Designing a nanobody against an ABM domain-containing protein

The target is an ABM domain-containing protein from a Gammaproteobacteria bacterium: MIIVNAKLETNSSNISKIKSEVELIEKETLLEEGCQDYAFSVELNNPNVIRITEKWDNQKALEAHFTTPHMIRFQSVLSDNPVDKITAFFYEAKEVSPQGLDMEAFE

The starting nanobody, numbered sequentially along its chain: QVQLVESGGGLVQPRGSLRLSCAASGFTGTIFRTSWYRQAPGKEREMVSTISWDGRTINYSDSVKGRFTISRDNAKNTVYLHMNSLKPEDTAVYYCNAIFALLRPWGQGTQVTVSS

Co-folded model of the target and the binder:
Amino acid sequence: MIIVNAKLETNSSNISKIKSEVELIEKETLLEEGCQDYAFSVELNNPNVIRITEKWDNQKALEAHFTTPHMIRFQSVLSDNPVDKITAFFYEAKEVSPQGLDMEAFE
Amino acid sequence: QVQLVESGGGLVQPRGSLRLSCAASGFTGTIFRTSWYRQAPGKEREMVSTISWDGRTINYSDSVKGRFTISRDNAKNTVYLHMNSLKPEDTAVYYCNAIFALLRPWGQGTQVTVSS
Repeated sequence: MIIVNAKLETNSSNISKIKSEVELIEKETLLEEGCQDYAFSVELNNPNVIRITEKWDNQKALEAHFTTPHMIRFQSVLSDNPVDKITAFFYEAKEVSPQGLDMEAFE
Repeated sequence: QVQLVESGGGLVQPRGSLRLSCAASGFTGTIFRTSWYRQAPGKEREMVSTISWDGRTINYSDSVKGRFTISRDNAKNTVYLHMNSLKPEDTAVYYCNAIFALLRPWGQGTQVTVSS
């Protein structure tokens, strides 16, 4: 399972310009095979910061995502409406069950 | 502000070797995939080789397979293209491209010329 955490640092004007394109990429990406979650959010205490959370079955699913027409379109939207900074990390992860964990060991 | 800077191009004789470098800067996090493309005069830009962020997925075009090797040095944020057994048809401007989050930055290119 692949987890993606990204952060876009920007401003309210940029957010207004891209918002409809964000709605489109969210809808199309959630229809992709192997996409389990895909969402853009603003920080409650810093509304000029967008957080992007993604959950993919595997690396192959995420690689296919970067070749989709909706991803290519969104990359063009950001080229025309650049943000100030992008930070992104990719994680290979396994979802864990609370029943298999010693909750007292989390200190 | 992701920037890719290619280097290592030049004039080389047939059957010679070159090493191209693609140095990445101005980012925080992981470059998902780095690729080498080339464009000869009057031709479309074509993929040469790709390497994934963990180095486990590598691809080559049929025209360079067995002659070129892509590698990465994560400590230097640099991807290399080792070119061996060079031919006149390898003459092109070589560009690196990256997939970083929602961005696909390109370098400015480096010229490779194979002639006697």

All structures and changes in binding here are predictions, not measurements.

1. Q: Binder F32 in CDR1 rests against target Q59, L62, E63 and F90, and binder L103 in CDR3 against target I86. What happens with F32→Y and L103→P? A: The mutant comes out far behind in the prediction, and the starting design remains the incumbent. No reliable bound structure emerges. The added hydroxyl may fit poorly, or proline may distort CDR3.

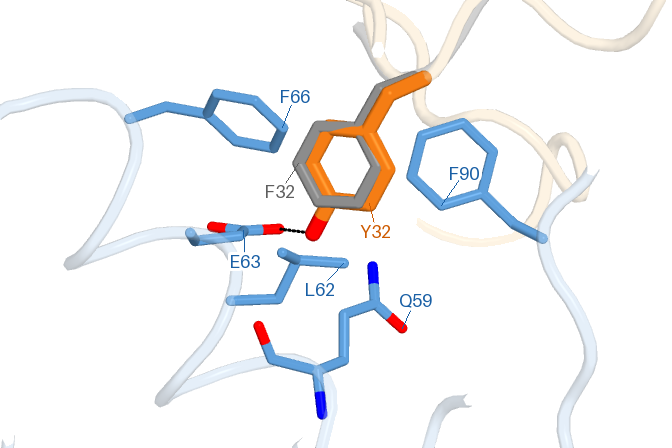
F32→Y beside target Q59, L62, E63, F66 and F90, with the old side chain gray, the new one orange and target residues blue. Throughout, dashed lines are the polar contacts of just the one model drawn; the description keeps to bonds found in a majority of the models.

2. Q: Binder A101 in CDR3 only grazes target F66, M71, I86 and A88. How does A101→V fare? A: It comes out ahead in the prediction and becomes the incumbent. Valine settles against target A88, although binder T30 loses its packing with target F90. The branched side chain probably fills nonpolar space that alanine leaves empty.

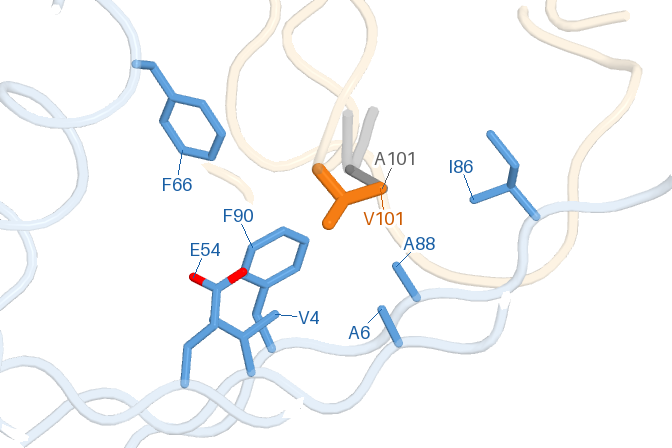
A101→V among target A6, F66, I86 and A88.

3. Q: What does F100→R do, given that this CDR3 ring lies on target I86 and A88? A: The prediction puts it far behind, with no dependable placement on the target. These nonpolar strand residues likely offer a charged group nothing to pair with.

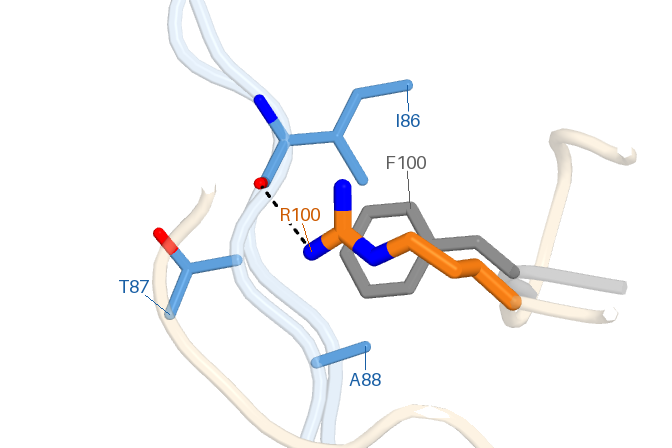
F100→R near target I86, T87 and A88.

4. Q: Binder L102 in CDR3 nestles among target L8, M71, F74 and L78. What comes of L102→Q? A: This mutant lands far behind in the prediction. Glutamine hydrogen-bonds to target Y38 and E54 and touches F40, M71 and F74, but leaves L8 and L78. The new bonds apparently do not repay burying an amide in a greasy pocket.

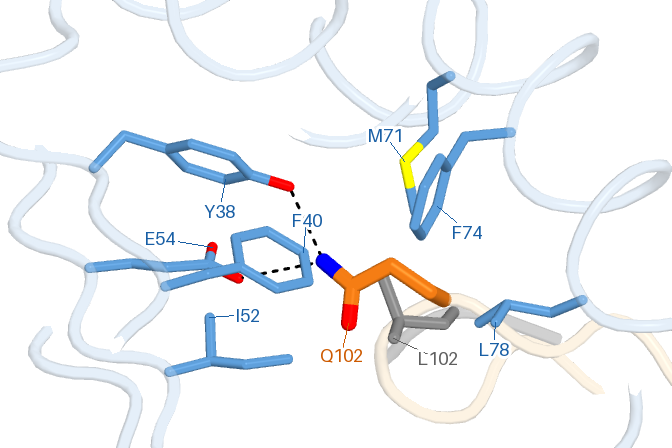
L102→Q with target Y38, F40, E54, M71, F74 and L78.

5. Q: In CDR2, binder D54 sits near the like-charged target E92, while binder T57 brushes target Q59 and E63. What about D54→N with T57→D? A: The pair comes out ahead in the prediction, and both mutations join the incumbent. N54 hydrogen-bonds to target E92, whereas D57 brings a negative charge near target E63. Relief at E92 plausibly outweighs the new repulsion, though neither mutation is tested alone.

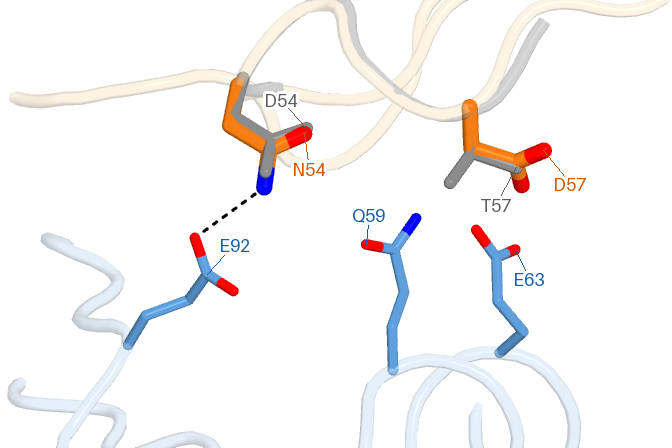
T57→D and D54→N near target Q59, E63 and E92.

6. Q: Binder R33 in CDR1 forms a salt bridge with target E63, which binder D57 also approaches. How do R33→Y and D57→Q compare? A: They fall behind in the prediction and are dropped. Y33 hydrogen-bonds and packs with target E63, and Q57 hardly reaches target Q59. Losing the salt bridge may cost more than removing the repulsion gains.

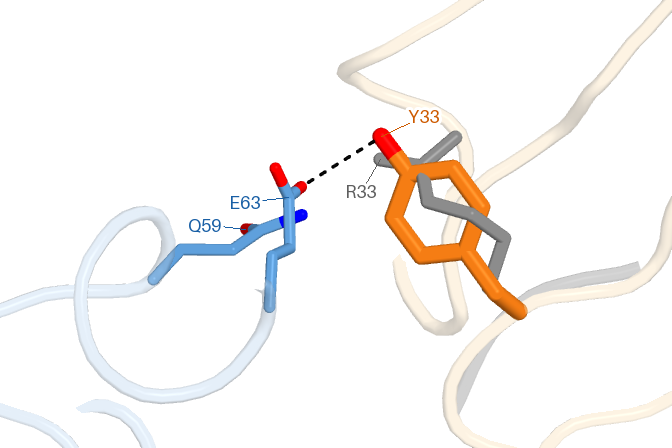
R33→Y beside target Q59 and E63.

7. Q: Binder T28 in CDR1 makes backbone hydrogen bonds with target I86 and A88 and leans on T87 and F89; binder N54 bonds to target E92. What follows from T28→E and N54→D? A: The mutant comes out behind in the prediction. E28 gains a salt bridge to target K85 but loses the I86 bond and F89 contact. D54 again faces the negative target E92, a plausible cause of the decline, though not an isolated one.

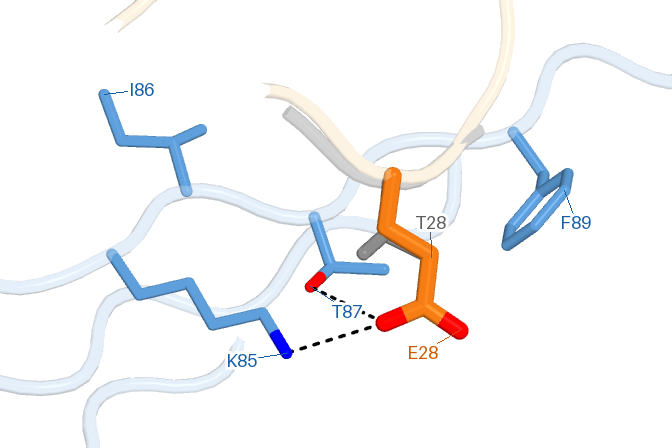
T28→E along target K85, I86, T87 and F89.

8. Q: In the binder's CDR2, W53 covers target F90, Y91 and E92, R56 pairs with E92, and D57 lies near E63; in CDR3, I99 touches target F66. What of W53→K, R56→K, D57→L and I99→W together? A: In the prediction they end up far behind, without a credible complex. Losing the broad tryptophan ring could matter, but any of the mutations might contribute.

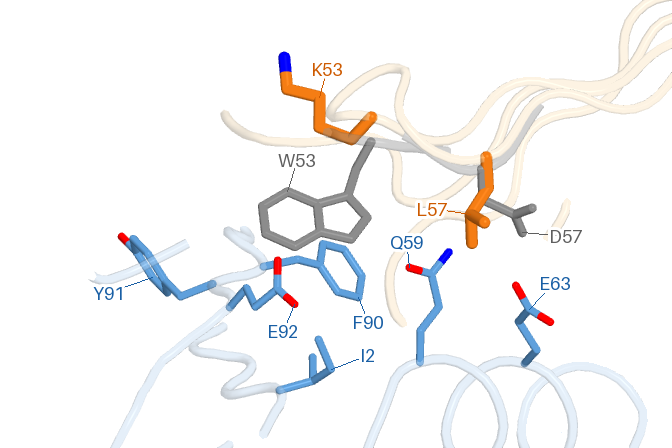
W53→K and D57→L near target Q59, E63, F90, Y91 and E92.

9. Q: With binder W53 on target F90, Y91 and E92, and binder F100 on target I86 and A88, how do W53→Y and F100→S fare? A: The prediction leaves them far behind. Y53 touches target Q59 and hydrogen-bonds to E92 but leaves F90 and Y91, while S100 makes only glancing contact. CDR1 also rearranges its contacts along the target strand. Reduced nonpolar coverage at either position may be responsible.

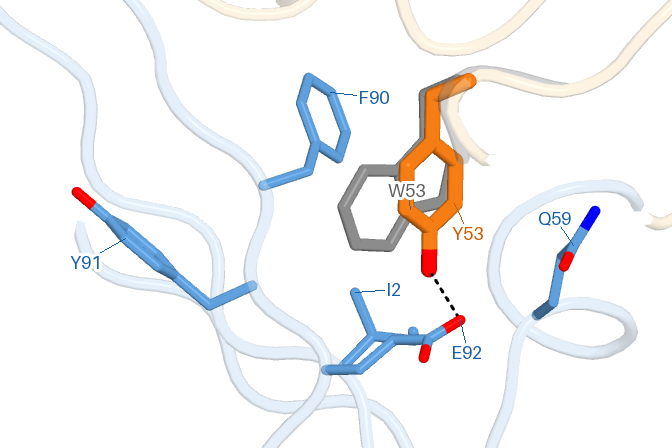
W53→Y beside target Q59, F90, Y91 and E92.

10. Q: What does W53→L do alone, replacing the binder ring that spans target F90, Y91 and E92? A: It comes out behind in the prediction. Leucine keeps only the contact with target F90, suggesting that this site rewards tryptophan's breadth as well as its hydrophobicity.

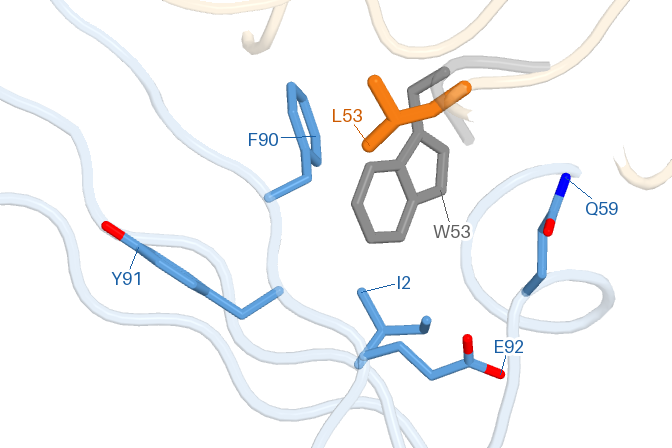
W53→L near target F90, Y91 and E92.

11. Q: Binder V101 sits against target A88. How does V101→K turn out? A: Lysine finishes behind in the prediction, despite reaching target V4, A6, I52, A88 and F90 and forming a salt bridge with target E54. Binder T28 loses its backbone bond to target I86. Burying a charge probably costs more than the added contacts return.

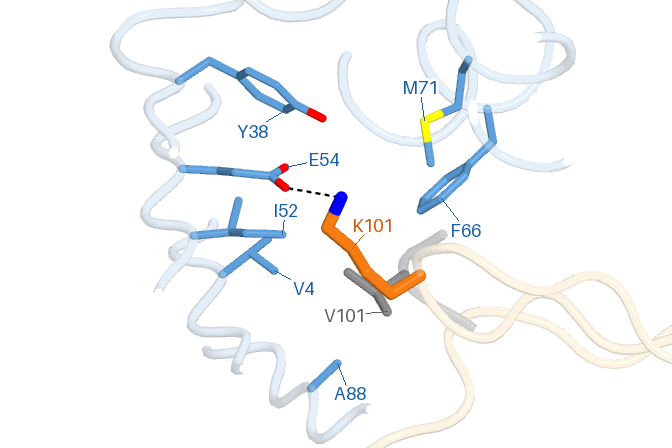
V101→K among target V4, I52, E54 and A88.

12. Q: Binder F32 now contacts target Q59, L62, E63, F66 and F90. What is the effect of F32→L? A: The mutant slips behind in the prediction. Leucine keeps these neighbors except F66, and binder W53 loses touch with target F90. A ring likely fills the space between the target's helix and strand more completely.

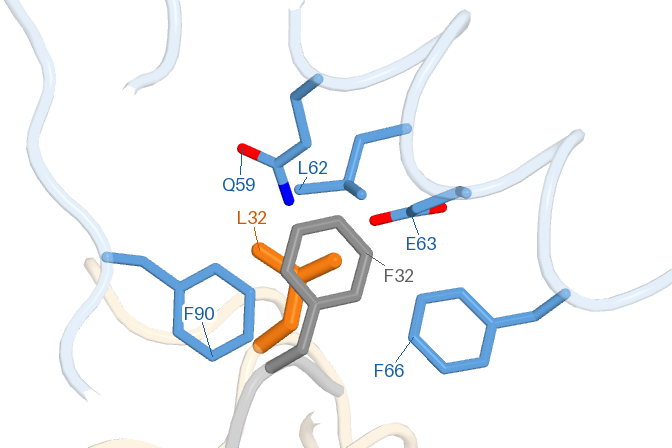
F32→L among target Q59, L62, E63, F66 and F90.

13. Q: Binder T28 runs along target I86 to F89, S52 in CDR2 skims target Q59, and I99 and R104 in CDR3 touch target F66 and Q75, respectively. What about T28→E, S52→T, I99→E and R104→I? A: The combination comes out ahead in the prediction and takes over as the incumbent. E28 forms a salt bridge with target K85, this time keeping both backbone bonds. T52 presses on target Q59, E99 still touches F66, and I104 spans F66 and Q75. Charge pairing and added packing may both help, but this mutant cannot apportion the credit.

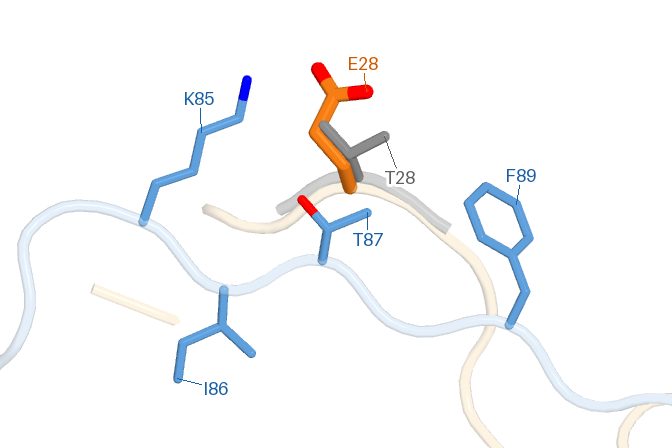
T28→E beside target K85, I86, T87 and F89.

14. Q: In the binder's CDR1, E28 pairs with target K85, T30 bonds to the backbone of A88, F32 sits between the helix and F90, and R33 pairs with E63. What results from E28→M, T30→K, F32→M and R33→G? A: The mutant drops far behind in the prediction, and its binding mode is uncertain. Removing the loop's salt bridges and central ring at once probably leaves too little to anchor it.

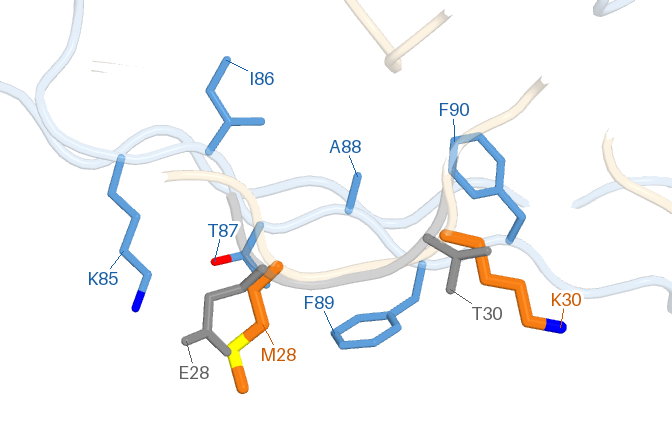
E28→M and T30→K along target K85 to F90.

15. Q: Binder L102 now touches target L8, F40, I52, F74 and L78. How does L102→V fare? A: Valine comes out ahead in the prediction and enters the incumbent. It retains only target F74 and L78, while binder T52 and N54 gain hydrogen bonds to target Q59, and binder R33 to the backbone of E63. The local contacts do not explain the gain; perhaps a smaller, still nonpolar residue lets the other loops seat better.

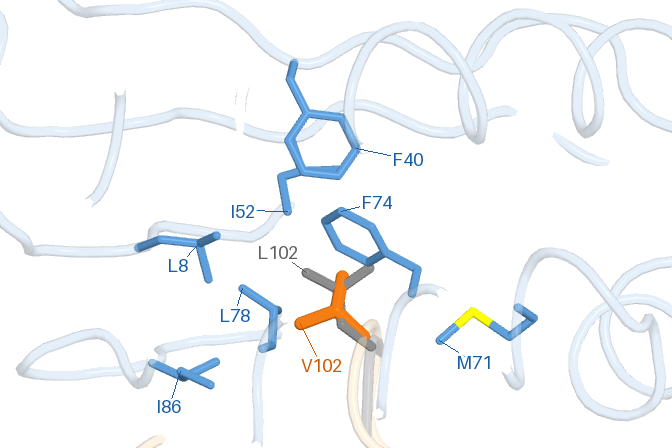
L102→V among target L8, F40, I52, F74 and L78.

16. Q: What happens with F32→R, where the binder's ring meets target Q59, L62, E63, F66 and F90? A: The prediction places it far behind. Arginine touches target L62, F66 and F90 but forms no salt bridge with E63, and binder R33 loses its packing and backbone bond there. Binder Q1, V2 and G26 pick up contacts around target D84 and I86, suggesting that a charge in this largely nonpolar site shifts the whole nanobody.

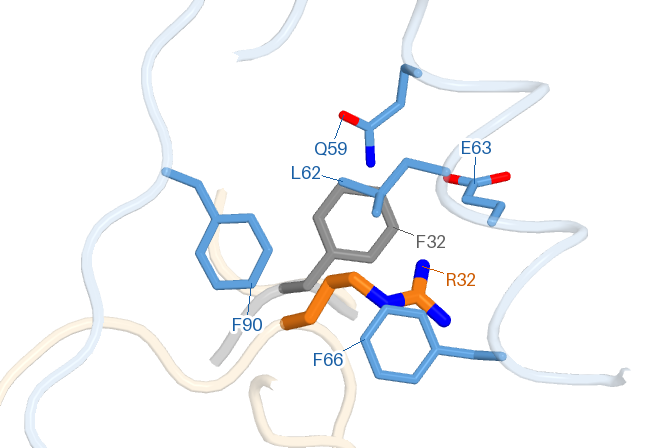
F32→R among target Q59, L62, E63, F66 and F90.

17. Q: Binder I104 lies against target F66, M71 and Q75. What does the reversion I104→R do? A: It comes out behind in the prediction, so isoleucine stays. Arginine makes only a backbone hydrogen bond with target Q75, and the bonds from binder T52 and N54 to target Q59, and from R33 to the E63 backbone, disappear. Nonpolar packing here probably steadies the wider interface.

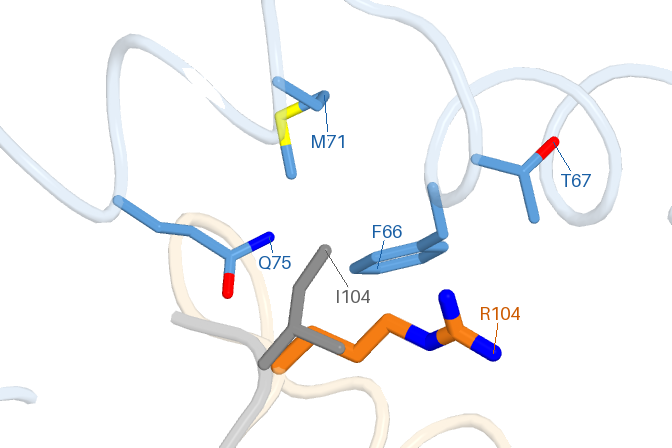
I104→R near target F66, T67, M71 and Q75.

The best design is mutant 15, which carries T28→E, S52→T, D54→N, T57→D, I99→E, A101→V, L102→V and R104→I. It comes out far ahead of the start in the prediction, with a confidently modelled interface: QVQLVESGGGLVQPRGSLRLSCAASGFEGTIFRTSWYRQAPGKEREMVSTITWNGRDINYSDSVKGRFTISRDNAKNTVYLHMNSLKPEDTAVYYCNAEFVVLIPWGQGTQVTVSS

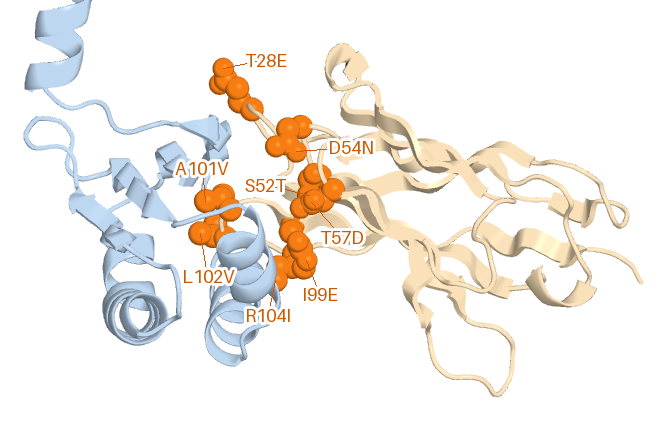
The final complex, with the target pale blue, the binder pale orange and side chains that differ from the start as orange spheres.

The predictions favor a nonpolar core built on binder rings: F32 between the target's helix and F90, W53 over target F90 and E92, and F100 on target I86 and A88. In CDR3 they favor compact hydrophobic residues, with valine at 101 by target A6 and A88, valine at 102 by F74 and L78, and isoleucine at 104 against F66, M71 and Q75.

Around that core, the favored design joins binder E28 and T30 to the target strand through backbone hydrogen bonds. It pairs binder E28 with target K85, R33 with E63, R56 with E92 and D57 with K60, and places a neutral N54 beside target E92. Support for these polar choices is less direct, since they change only in combinations.

The predictions disfavor arginine at binder 32, 100 or 104, lysine at 101, glutamine at 102, and trading the rings at 32 or 53 for leucine. On this target, an extra salt bridge or hydrogen bond does not appear to compensate for burying a polar group in the nonpolar core.